Client: How does a small protein grip an exposed strand, where backbone groups need hydrogen-bond partners amid aromatic rings and charged side chains? The target is a Nudix hydrolase domain-containing protein from Alphaproteobacteria: MNCEETQCGPAGHGSNFALPIAPRPCKLESMTDSNSLPGAGCGAAIRDAHGRLLLIQRLKQPEAGAWGLPGGKIDFGERAEDTARREIEEELGVTIELTGLACIAETIDKGDGKHWVAPVYSARIVSGEPRVMEPKKHGGCGWFALDDLPDQITTPVKDYLASLEPAGPTG

The starting minibinder has 69 residues: FPTEPVTVYEDERRRVVKRYDPRREVYKVKLFRKRGGREEELQDMSFEFEELFEEFLRELIARLRRRAQ

Structure prediction before any mutation:
Amino acid sequence: MNCEETQCGPAGHGSNFALPIAPRPCKLESMTDSNSLPGAGCGAAIRDAHGRLLLIQRLKQPEAGAWGLPGGKIDFGERAEDTARREIEEELGVTIELTGLACIAETIDKGDGKHWVAPVYSARIVSGEPRVMEPKKHGGCGWFALDDLPDQITTPVKDYLASLEPAGPTG
Amino acid sequence: FPTEPVTVYEDERRRVVKRYDPRREVYKVKLFRKRGGREEELQDMSFEFEELFEEFLRELIARLRRRAQ
């Protein structure tokens, strides 16, 4: 970029009509390429009648082997709640009812170039029994009591667990 | 592979049971906690592949043995 696009004031006589430069902060816009933007995902914290959490085991990097919340990338034009319902059906073969927003999970790993922001919805199963529907991506699924989770859990699981802590003693 | 439940680990506080479910074609493991003569089901897991199932089971039992020491 030639620096003369940034000079609104001391313009020369013949080359400038002293018009303001279009308000395009080029540096900010050049930093909005796809590699510099967070991804948008969603997840579901599905609980059973005993308060256990449904997790799936990841087979692919990043975090291969870790247990995480079911969910996925929000498709362009899709509302996050619809993504949650669609992804859970695709991954586990069940229909869920969303009961609220539990937290916003943020997965940031600069070493892997990973930055995701994802609503995590509380949910329950209204139909079906969970099973792995995508065995190339997931090795297992099942229910864990919150006081006996697997050793390797994903960041969204950690964020969900943190959201369950009491806000304060005023309740 | 046993289709009936088989206890593969037990101590005073915990019990681990495995089986194969031929209808769903999955390997299953359950973890129970013992309290006052009752058992509470803490985990109920299903795996599509025997290798991942055996790895999970081995790690679970190892963790429980360390906690029991």
């Amino acid at each position: 970029m030639n620096c003369e696009e940034t000079q609104c004031g001391p313009a020369g006589h013949g080359s400038n009509f002293a018009l303001p430069i279009a308000p395009r902060p080029c540096k900010l816009e050049s930093m909005t390429d796809s590699n510099s933007l967070p991804g948008a995902g969603c997840g579901a914290a599905i609980r059973d009648a005993h308060g256990r959490l449904l997790l799936i085991q990841r087979l692919k990097q990043p975090e291969a082997g870790a247990w995480g919340l079911p969910g996925g990338k929000i498709d362009f034009g899709e509302r996050a709640e619809d993504t949650a319902r669609r992804e859970i059906e695709e991954e586990l073969g069940v229909t869920i009812e969303l009961t609220g927003l539990a937290c916003i999970a943020e997965t940031i790993d600069k070493g892997d170039g990973k930055h995701w922001v994802a609503p995590v919805y509380s949910a329950r199963i209204v139909s079906g029994e969970p099973r792995v529907m995508e065995p190339k991506k997931h090795g297992g699924c099942g229910w864990f009591a919150l006081d006996d989770l697997p050793d390797q859990i994903t960041t969204p699981v950690k964020d969900y667990l943190a959201s369950l802590e009491p806000a304060g003693p005023t309740g | 592979f046993p289709t009936e439940p088989v206890t593969v680990y037990e101590d005073e506080r915990r019990r681990v049971v495995k089986r194969y479910d031929p209808r769903r074609e999955v390997y299953k493991v359950k973890l129970f906690r013992k309290r006052g003569g009752r058992e509470e089901e803490l985990q109920d897991m299903s795996f599509e592949f025997e290798e991942l199932f055996e790895e999970f089971l081995r790690e679970l039992i190892a963790r429980l043995r360390r906690r029991a020491q």

Consultant: It lays its fourth strand along target residues Cys141 to Ala145, with its helix alongside. All the structures and binding effects we discuss are predictions rather than measurements. Each candidate is made from, and compared with, the incumbent, the best design so far.

Client: Binder Gln43 rests against target Phe144 and hydrogen-bonds to the backbone of target Asp148. True or false: the Gln43Pro candidate binds less tightly than the incumbent.

Consultant: True, far less tightly in the prediction, and no reliable binding arrangement emerges. Proline lacks an amide hydrogen and restricts the backbone, so it probably distorts the pairing strand.

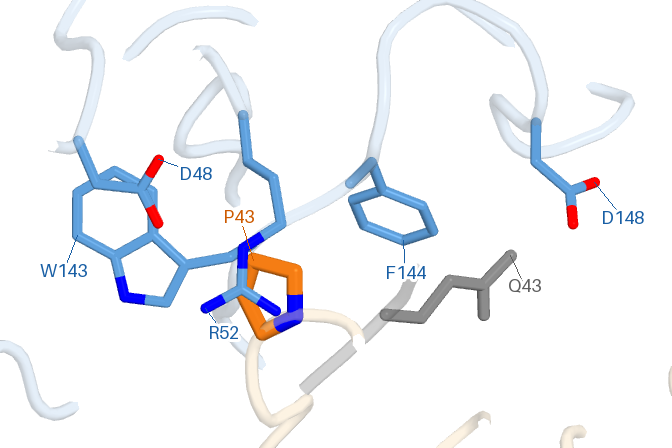
Gln43Pro, laid onto the earlier pose near target Arg52, Phe144 and Asp148, with the old side chain gray, the new one orange and target residues blue. These views use one predicted model apiece and draw its polar contacts as dashes; the discussion ignores those that don't recur across predictions.

Client: Binder Arg33, on the third strand, forms a salt bridge with target Asp147. True or false: Arg33Tyr makes a weaker binder.

Consultant: True, it is predicted to weaken. Tyrosine finds no lasting contact. Binder Arg24 gains a hydrogen bond to the backbone of target Pro130, but that apparently cannot repay the lost charge pair.

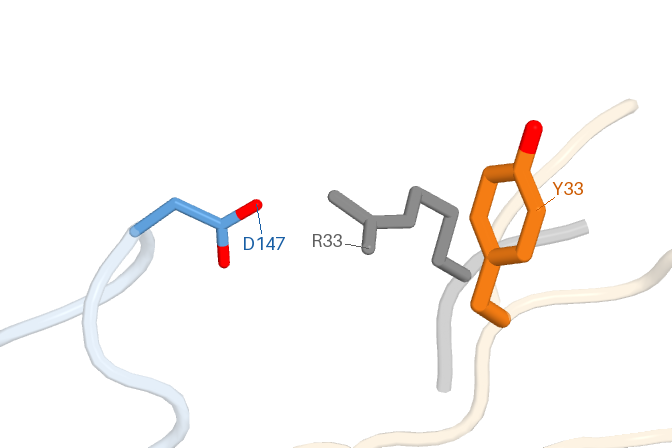
Arg33Tyr beside target Asp147.

Client: Binder Glu48, in a loop, pairs with target Arg131, touches target Val132 and shares a backbone hydrogen bond with target Gly139. Is the Glu48Tyr candidate a weaker or stronger partner?

Consultant: Weaker, it appears from the model. Tyrosine keeps the latter two contacts and adds a hydrogen bond to the Val132 backbone. The likely cost is giving up an existing salt bridge.

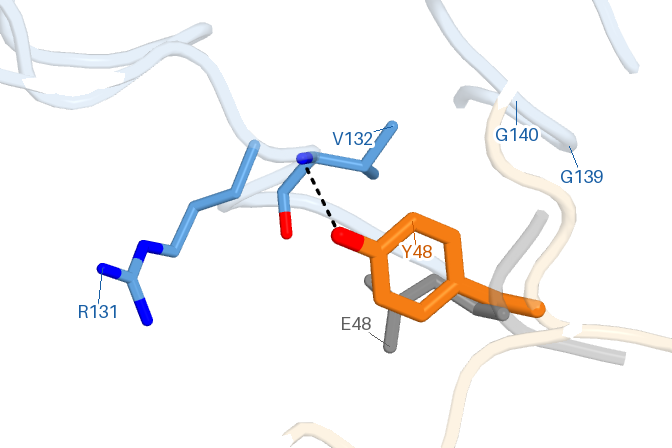
Glu48Tyr among target Arg131, Val132 and Gly139.

Client: Binder loop residue Arg24 lies against target Glu129, forming a salt bridge, and has a backbone hydrogen bond with target Arg131. Binder Arg33 pairs with target Asp147. What would you anticipate from Arg24Tyr+Arg33Asn?

Consultant: A large decline in predicted binding. The tyrosine only grazes Arg131, and the asparagine holds nothing steadily. Both salt bridges disappear, though this pair alone cannot apportion the damage.

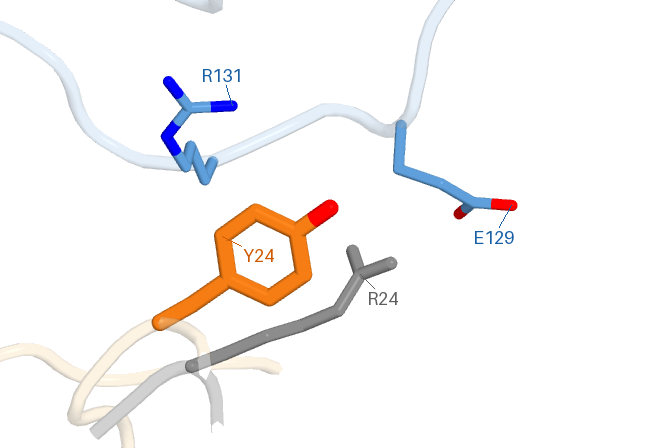
Arg24Tyr beside target Glu129 and Arg131.

Client: Binder Gln43 contacts target Phe144 and Asp148, while binder Asp44 pairs backbone to backbone with target Trp143. Is Gln43Pro+Asp44Tyr an upgrade over the incumbent?

Consultant: No, it is a severe predicted downgrade, with no dependable placement on the target. Proline does that by itself, so we learn little about the tyrosine.

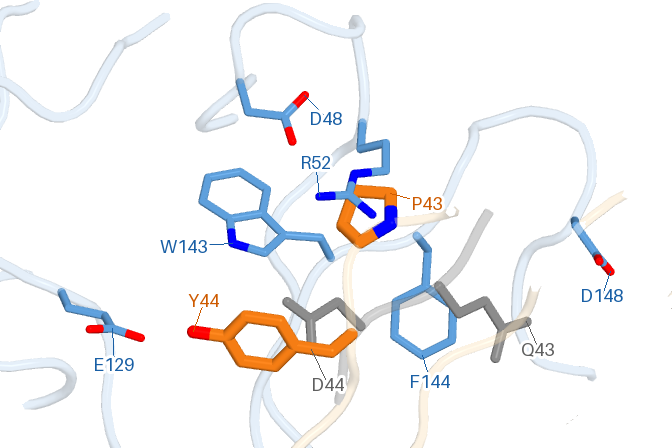
Gln43Pro+Asp44Tyr, laid onto the earlier pose near target Trp143, Phe144 and Asp148.

Client: Binder Leu42, on the pairing strand, shares a backbone hydrogen bond with target Ala145 and nestles against it and target Asp148. How would you describe the impact of Leu42Tyr?

Consultant: Most likely negligible for computed binding, so leucine stays. Tyrosine keeps those contacts and hydrogen-bonds to Asp148. However, binder Glu41 loses its backbone hydrogen bond with target Arg52, and binder Phe56 leaves target Phe144. The gain and losses may cancel.

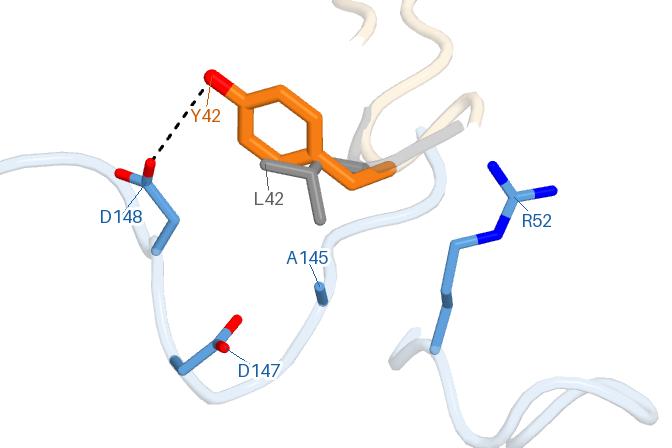
Leu42Tyr near target Arg52, Ala145 and Asp148.

Client: Take Arg24Tyr alone, replacing the arginine that engages target Glu129 and Arg131. True or false: this candidate binds less tightly than the incumbent.

Consultant: False; predicted binding is roughly equal, and the incumbent stands. Tyrosine leans on Arg131, and the Glu129 salt bridge seems dispensable. That points to Arg33Asn, alone or in combination, as the trouble in the earlier pair.

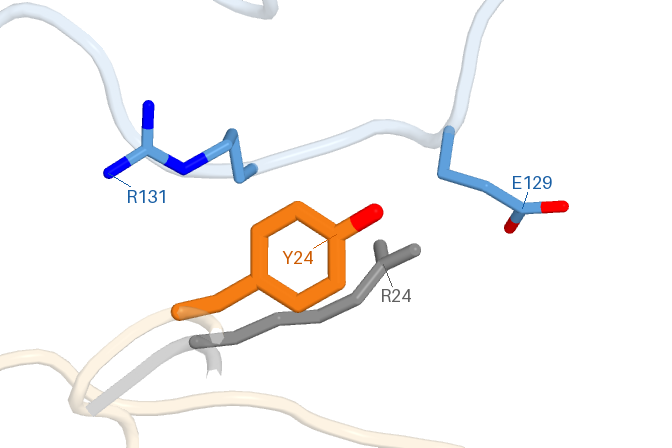
Arg24Tyr with target Glu129 and Arg131.

Client: Binder Glu41 holds target Arg52 through a salt bridge and a backbone hydrogen bond, and binder Asp44 pairs with target Trp143. True or false: Glu41Asp+Asp44Tyr makes a weaker binder.

Consultant: True, much weaker as modelled. The tyrosine preserves the backbone pairing, but the aspartate scarcely reaches Arg52. Being one methylene shorter may leave its charge out of range, although a penalty from the tyrosine cannot be excluded.

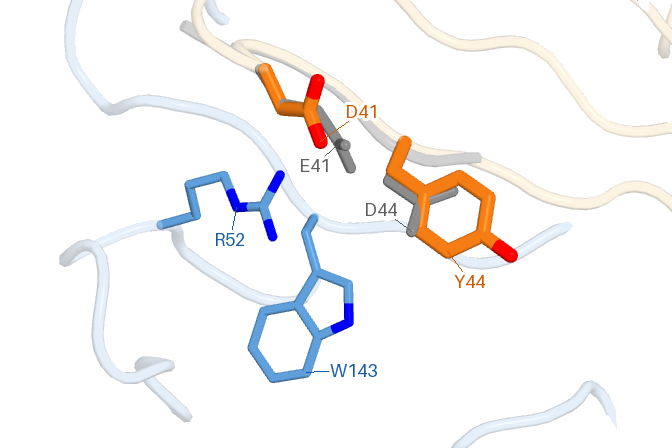
Glu41Asp+Asp44Tyr beside target Arg52 and Trp143.

Client: Binder Phe53, in the helix, has no persistent contact with the target. Is the Phe53Met candidate a weaker or stronger partner?

Consultant: Stronger, the prediction suggests, and it becomes the incumbent. Methionine makes no lasting contact either, though binder Arg24 gains a hydrogen bond to the backbone of target Glu129. The contacts offer no clear explanation; perhaps a flexible side chain lets the helix settle differently.

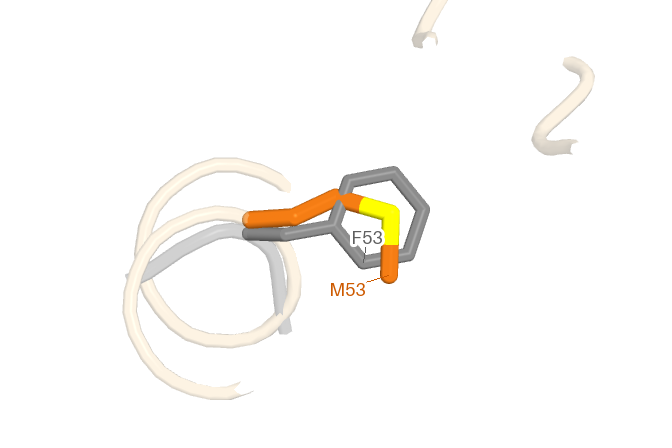
Phe53Met, with no target residue close enough to draw.

Client: Binder Arg14, on the second strand, just brushes target Asp148. Binder Met45, on the pairing strand, sits against target Trp67, Cys141, Gly142 and Phe144. What would you anticipate from Arg14Tyr+Met45Val?

Consultant: An improvement in predicted binding, so both join Phe53Met in the incumbent. The tyrosine remains peripheral, while valine keeps all those neighbors except Cys141. Binder Arg24 loses its salt bridge and hydrogen bond to target Glu129. Valine favors strands and may steady this one, but neither replacement is isolated.

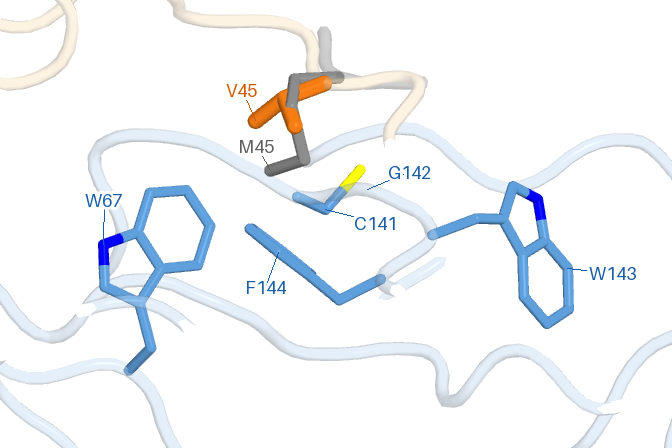
Met45Val among target Trp67, Cys141, Gly142 and Phe144.

Client: Binder loop residue Phe49 now only skims target Pro135. Is Phe49Met an upgrade?

Consultant: No, it is a sideways move in the prediction, and phenylalanine stays. Methionine has no stable contact, suggesting that the ring's light touch contributes little.

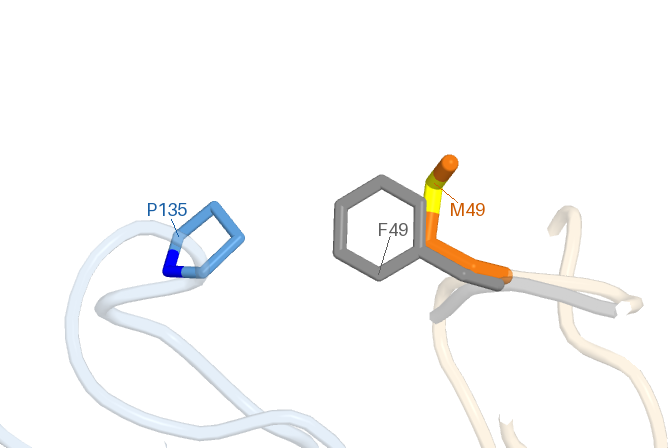
Phe49Met near target Pro135.

Client: Binder Val45 fits against target Trp67, Gly142 and Phe144, while Glu59 in the binder's helix has no regular partner. How would you describe the impact of Val45Gly+Glu59Trp?

Consultant: Strongly negative for expected binding. Tryptophan reaches target Pro150 and Asp151, but glycine makes only glancing contact with target Cys141 and Gly142. Removing the side chain plausibly uncovers the aromatic patch and loosens the strand, though the tryptophan may share the blame.

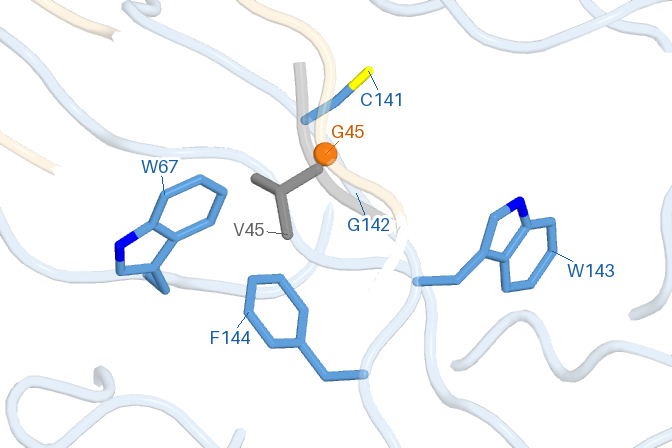
Val45Gly facing target Trp67, Gly142 and Phe144.

Client: Binder Gln43 meets target Phe144 and Asp148, and binder Val45 spans target Trp67, Gly142 and Phe144. True or false: the Gln43Asn+Val45Phe candidate binds less tightly than the incumbent.

Consultant: True, by a wide predicted margin. Asparagine keeps glutamine's contacts and adds a hydrogen bond to the backbone of target Ala145, but phenylalanine touches only Phe144. Binder Arg24 regains its salt bridge, while binder Glu41 loses its backbone bond with target Arg52 and binder Arg63 its bridge to target Asp151. The ring may be too bulky and shift the interface, though the two effects cannot be separated.

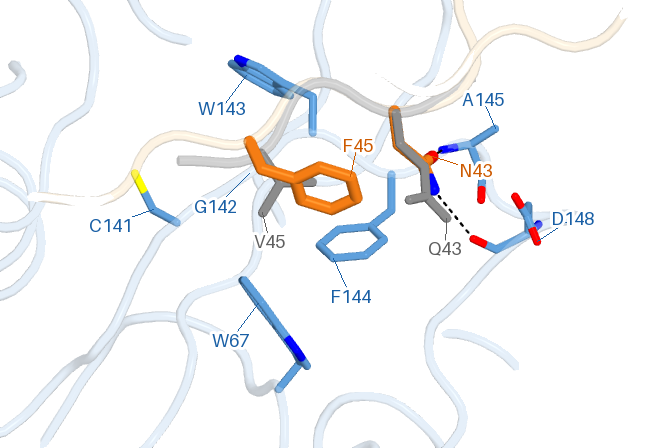
Gln43Asn+Val45Phe near target Trp67, Phe144, Ala145 and Asp148.

Client: In this incumbent, binder Glu48 touches target Val132 and pairs with the backbone of target Gly139. True or false: Glu48His makes a weaker binder.

Consultant: False; computed binding barely shifts, and glutamate stays. Histidine retains both contacts, hydrogen-bonds to the Val132 backbone and reaches target Pro135. Unlike the earlier tyrosine, it replaces a glutamate that no longer bridges to target Arg131, which may explain the tolerance.

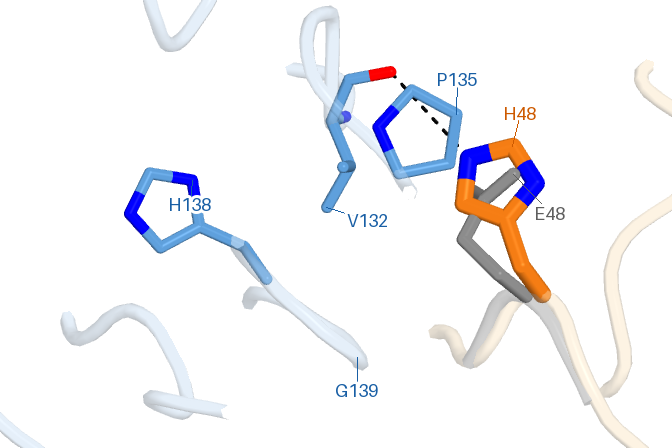
Glu48His among target Val132, Pro135 and Gly139.

Client: The binder's strand residue Phe47 and helix residue Phe56 both press on target Trp67, with Phe56 also meeting target Phe144. Is the Phe47Trp+Phe56Tyr candidate a weaker or stronger partner?

Consultant: Apparently neither, as modelled, so the incumbent holds. Tryptophan adds a hydrogen bond to target Gln57 and contact with target Gly139 and Gly140, and binder Arg24 recovers its salt bridge. Both rings keep Trp67, but tyrosine loses Phe144, and binder Glu48 releases target Val132 and Gly139. It looks like an even trade.

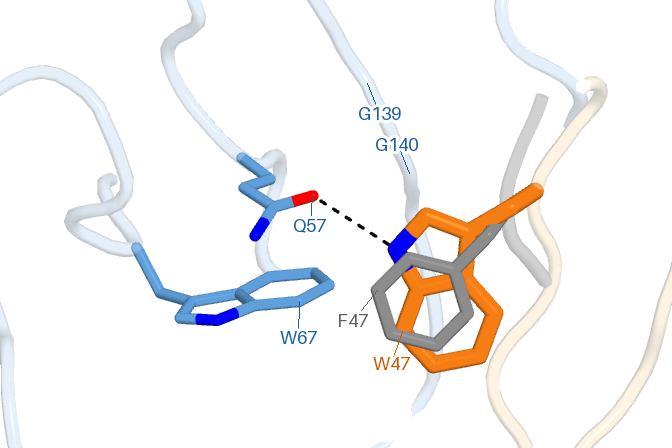
Phe47Trp beside target Gln57, Trp67, Gly139 and Gly140.

Client: Binder Leu42 lies against target Ala145 and Asp148, and binder Val45 against target Trp67, Gly142 and Phe144. What would you anticipate from Leu42Ser+Val45Leu?

Consultant: Essentially no change in predicted binding, and neither is kept. Serine preserves the backbone bond to Ala145 and hydrogen-bonds to Asp148, which swaps its salt bridge from binder Arg63 to binder Arg33. The new leucine misses Trp67 but still covers Gly142 and Phe144, so a moderate aliphatic side chain may suffice.

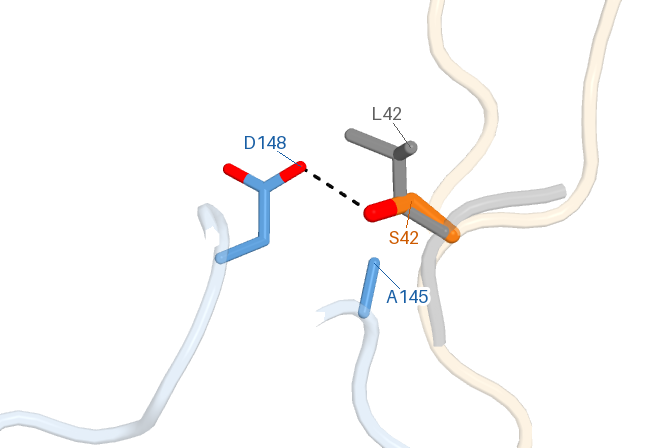
Leu42Ser beside target Ala145 and Asp148.

Client: Gln43Met replaces the glutamine that touches target Phe144 and hydrogen-bonds to the backbone of target Asp148. Is it an upgrade?

Consultant: No, the prediction makes it a sideways move, and glutamine stays. Methionine lies against both residues without the hydrogen bond. Set beside proline, this suggests that strand geometry and packing matter more here than that bond.

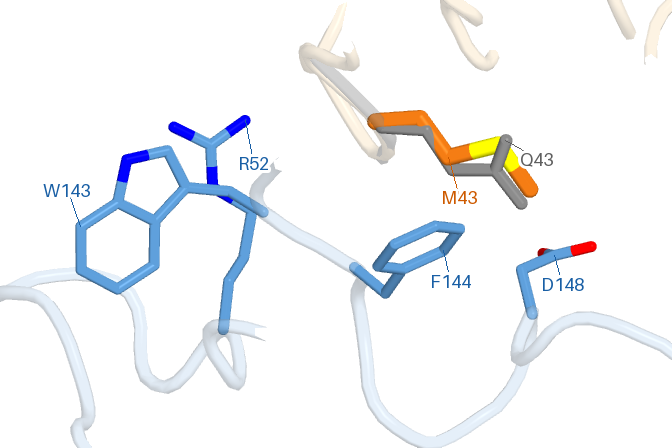
Gln43Met near target Arg52, Phe144 and Asp148.

Client: Which design comes out best overall?

Consultant: The one carrying Arg14Tyr+Met45Val+Phe53Met, predicted to bind far better than the start, with a confidently modelled interface: FPTEPVTVYEDERYRVVKRYDPRREVYKVKLFRKRGGREEELQDVSFEFEELMEEFLRELIARLRRRAQ

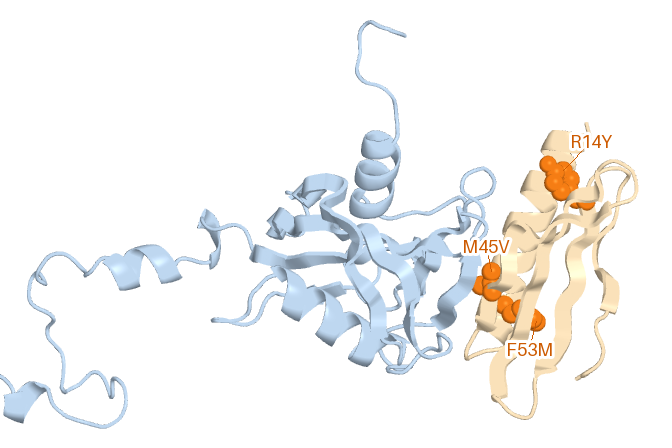
The whole final complex, with the target pale blue, the binder pale orange and the side chains of Arg14Tyr+Met45Val+Phe53Met as orange spheres.

Client: What does this target want from a binder?

Consultant: The predictions favor an undistorted strand, with binder positions 42, 44 and 46 pairing with the backbones of target Ala145, Trp143 and Cys141. Target Trp67 and Phe144 appear to want hydrophobic cover, supplied by a modest aliphatic residue at binder position 45 and rings at 47 and 56. Around that core, the models favor opposite charges with enough reach: binder Arg33 for target Asp147, and probably binder Glu41 for target Arg52. The binder's helix adds Arg63, Arg66 and Arg67 against the acidic patch of target Asp148 and Asp151, though no candidate tests them.

On the binder, methionine is favored over phenylalanine at 53 despite lacking steady target contact, and positions 24, 42 and 49 allow some variety. The predictions argue against proline at 43, losing the charge at 33, and replacing Glu48 while it holds a salt bridge. Less certainly, since the evidence comes from paired replacements, they also discourage a shorter acid at 41 and either glycine or a bulky ring at 45.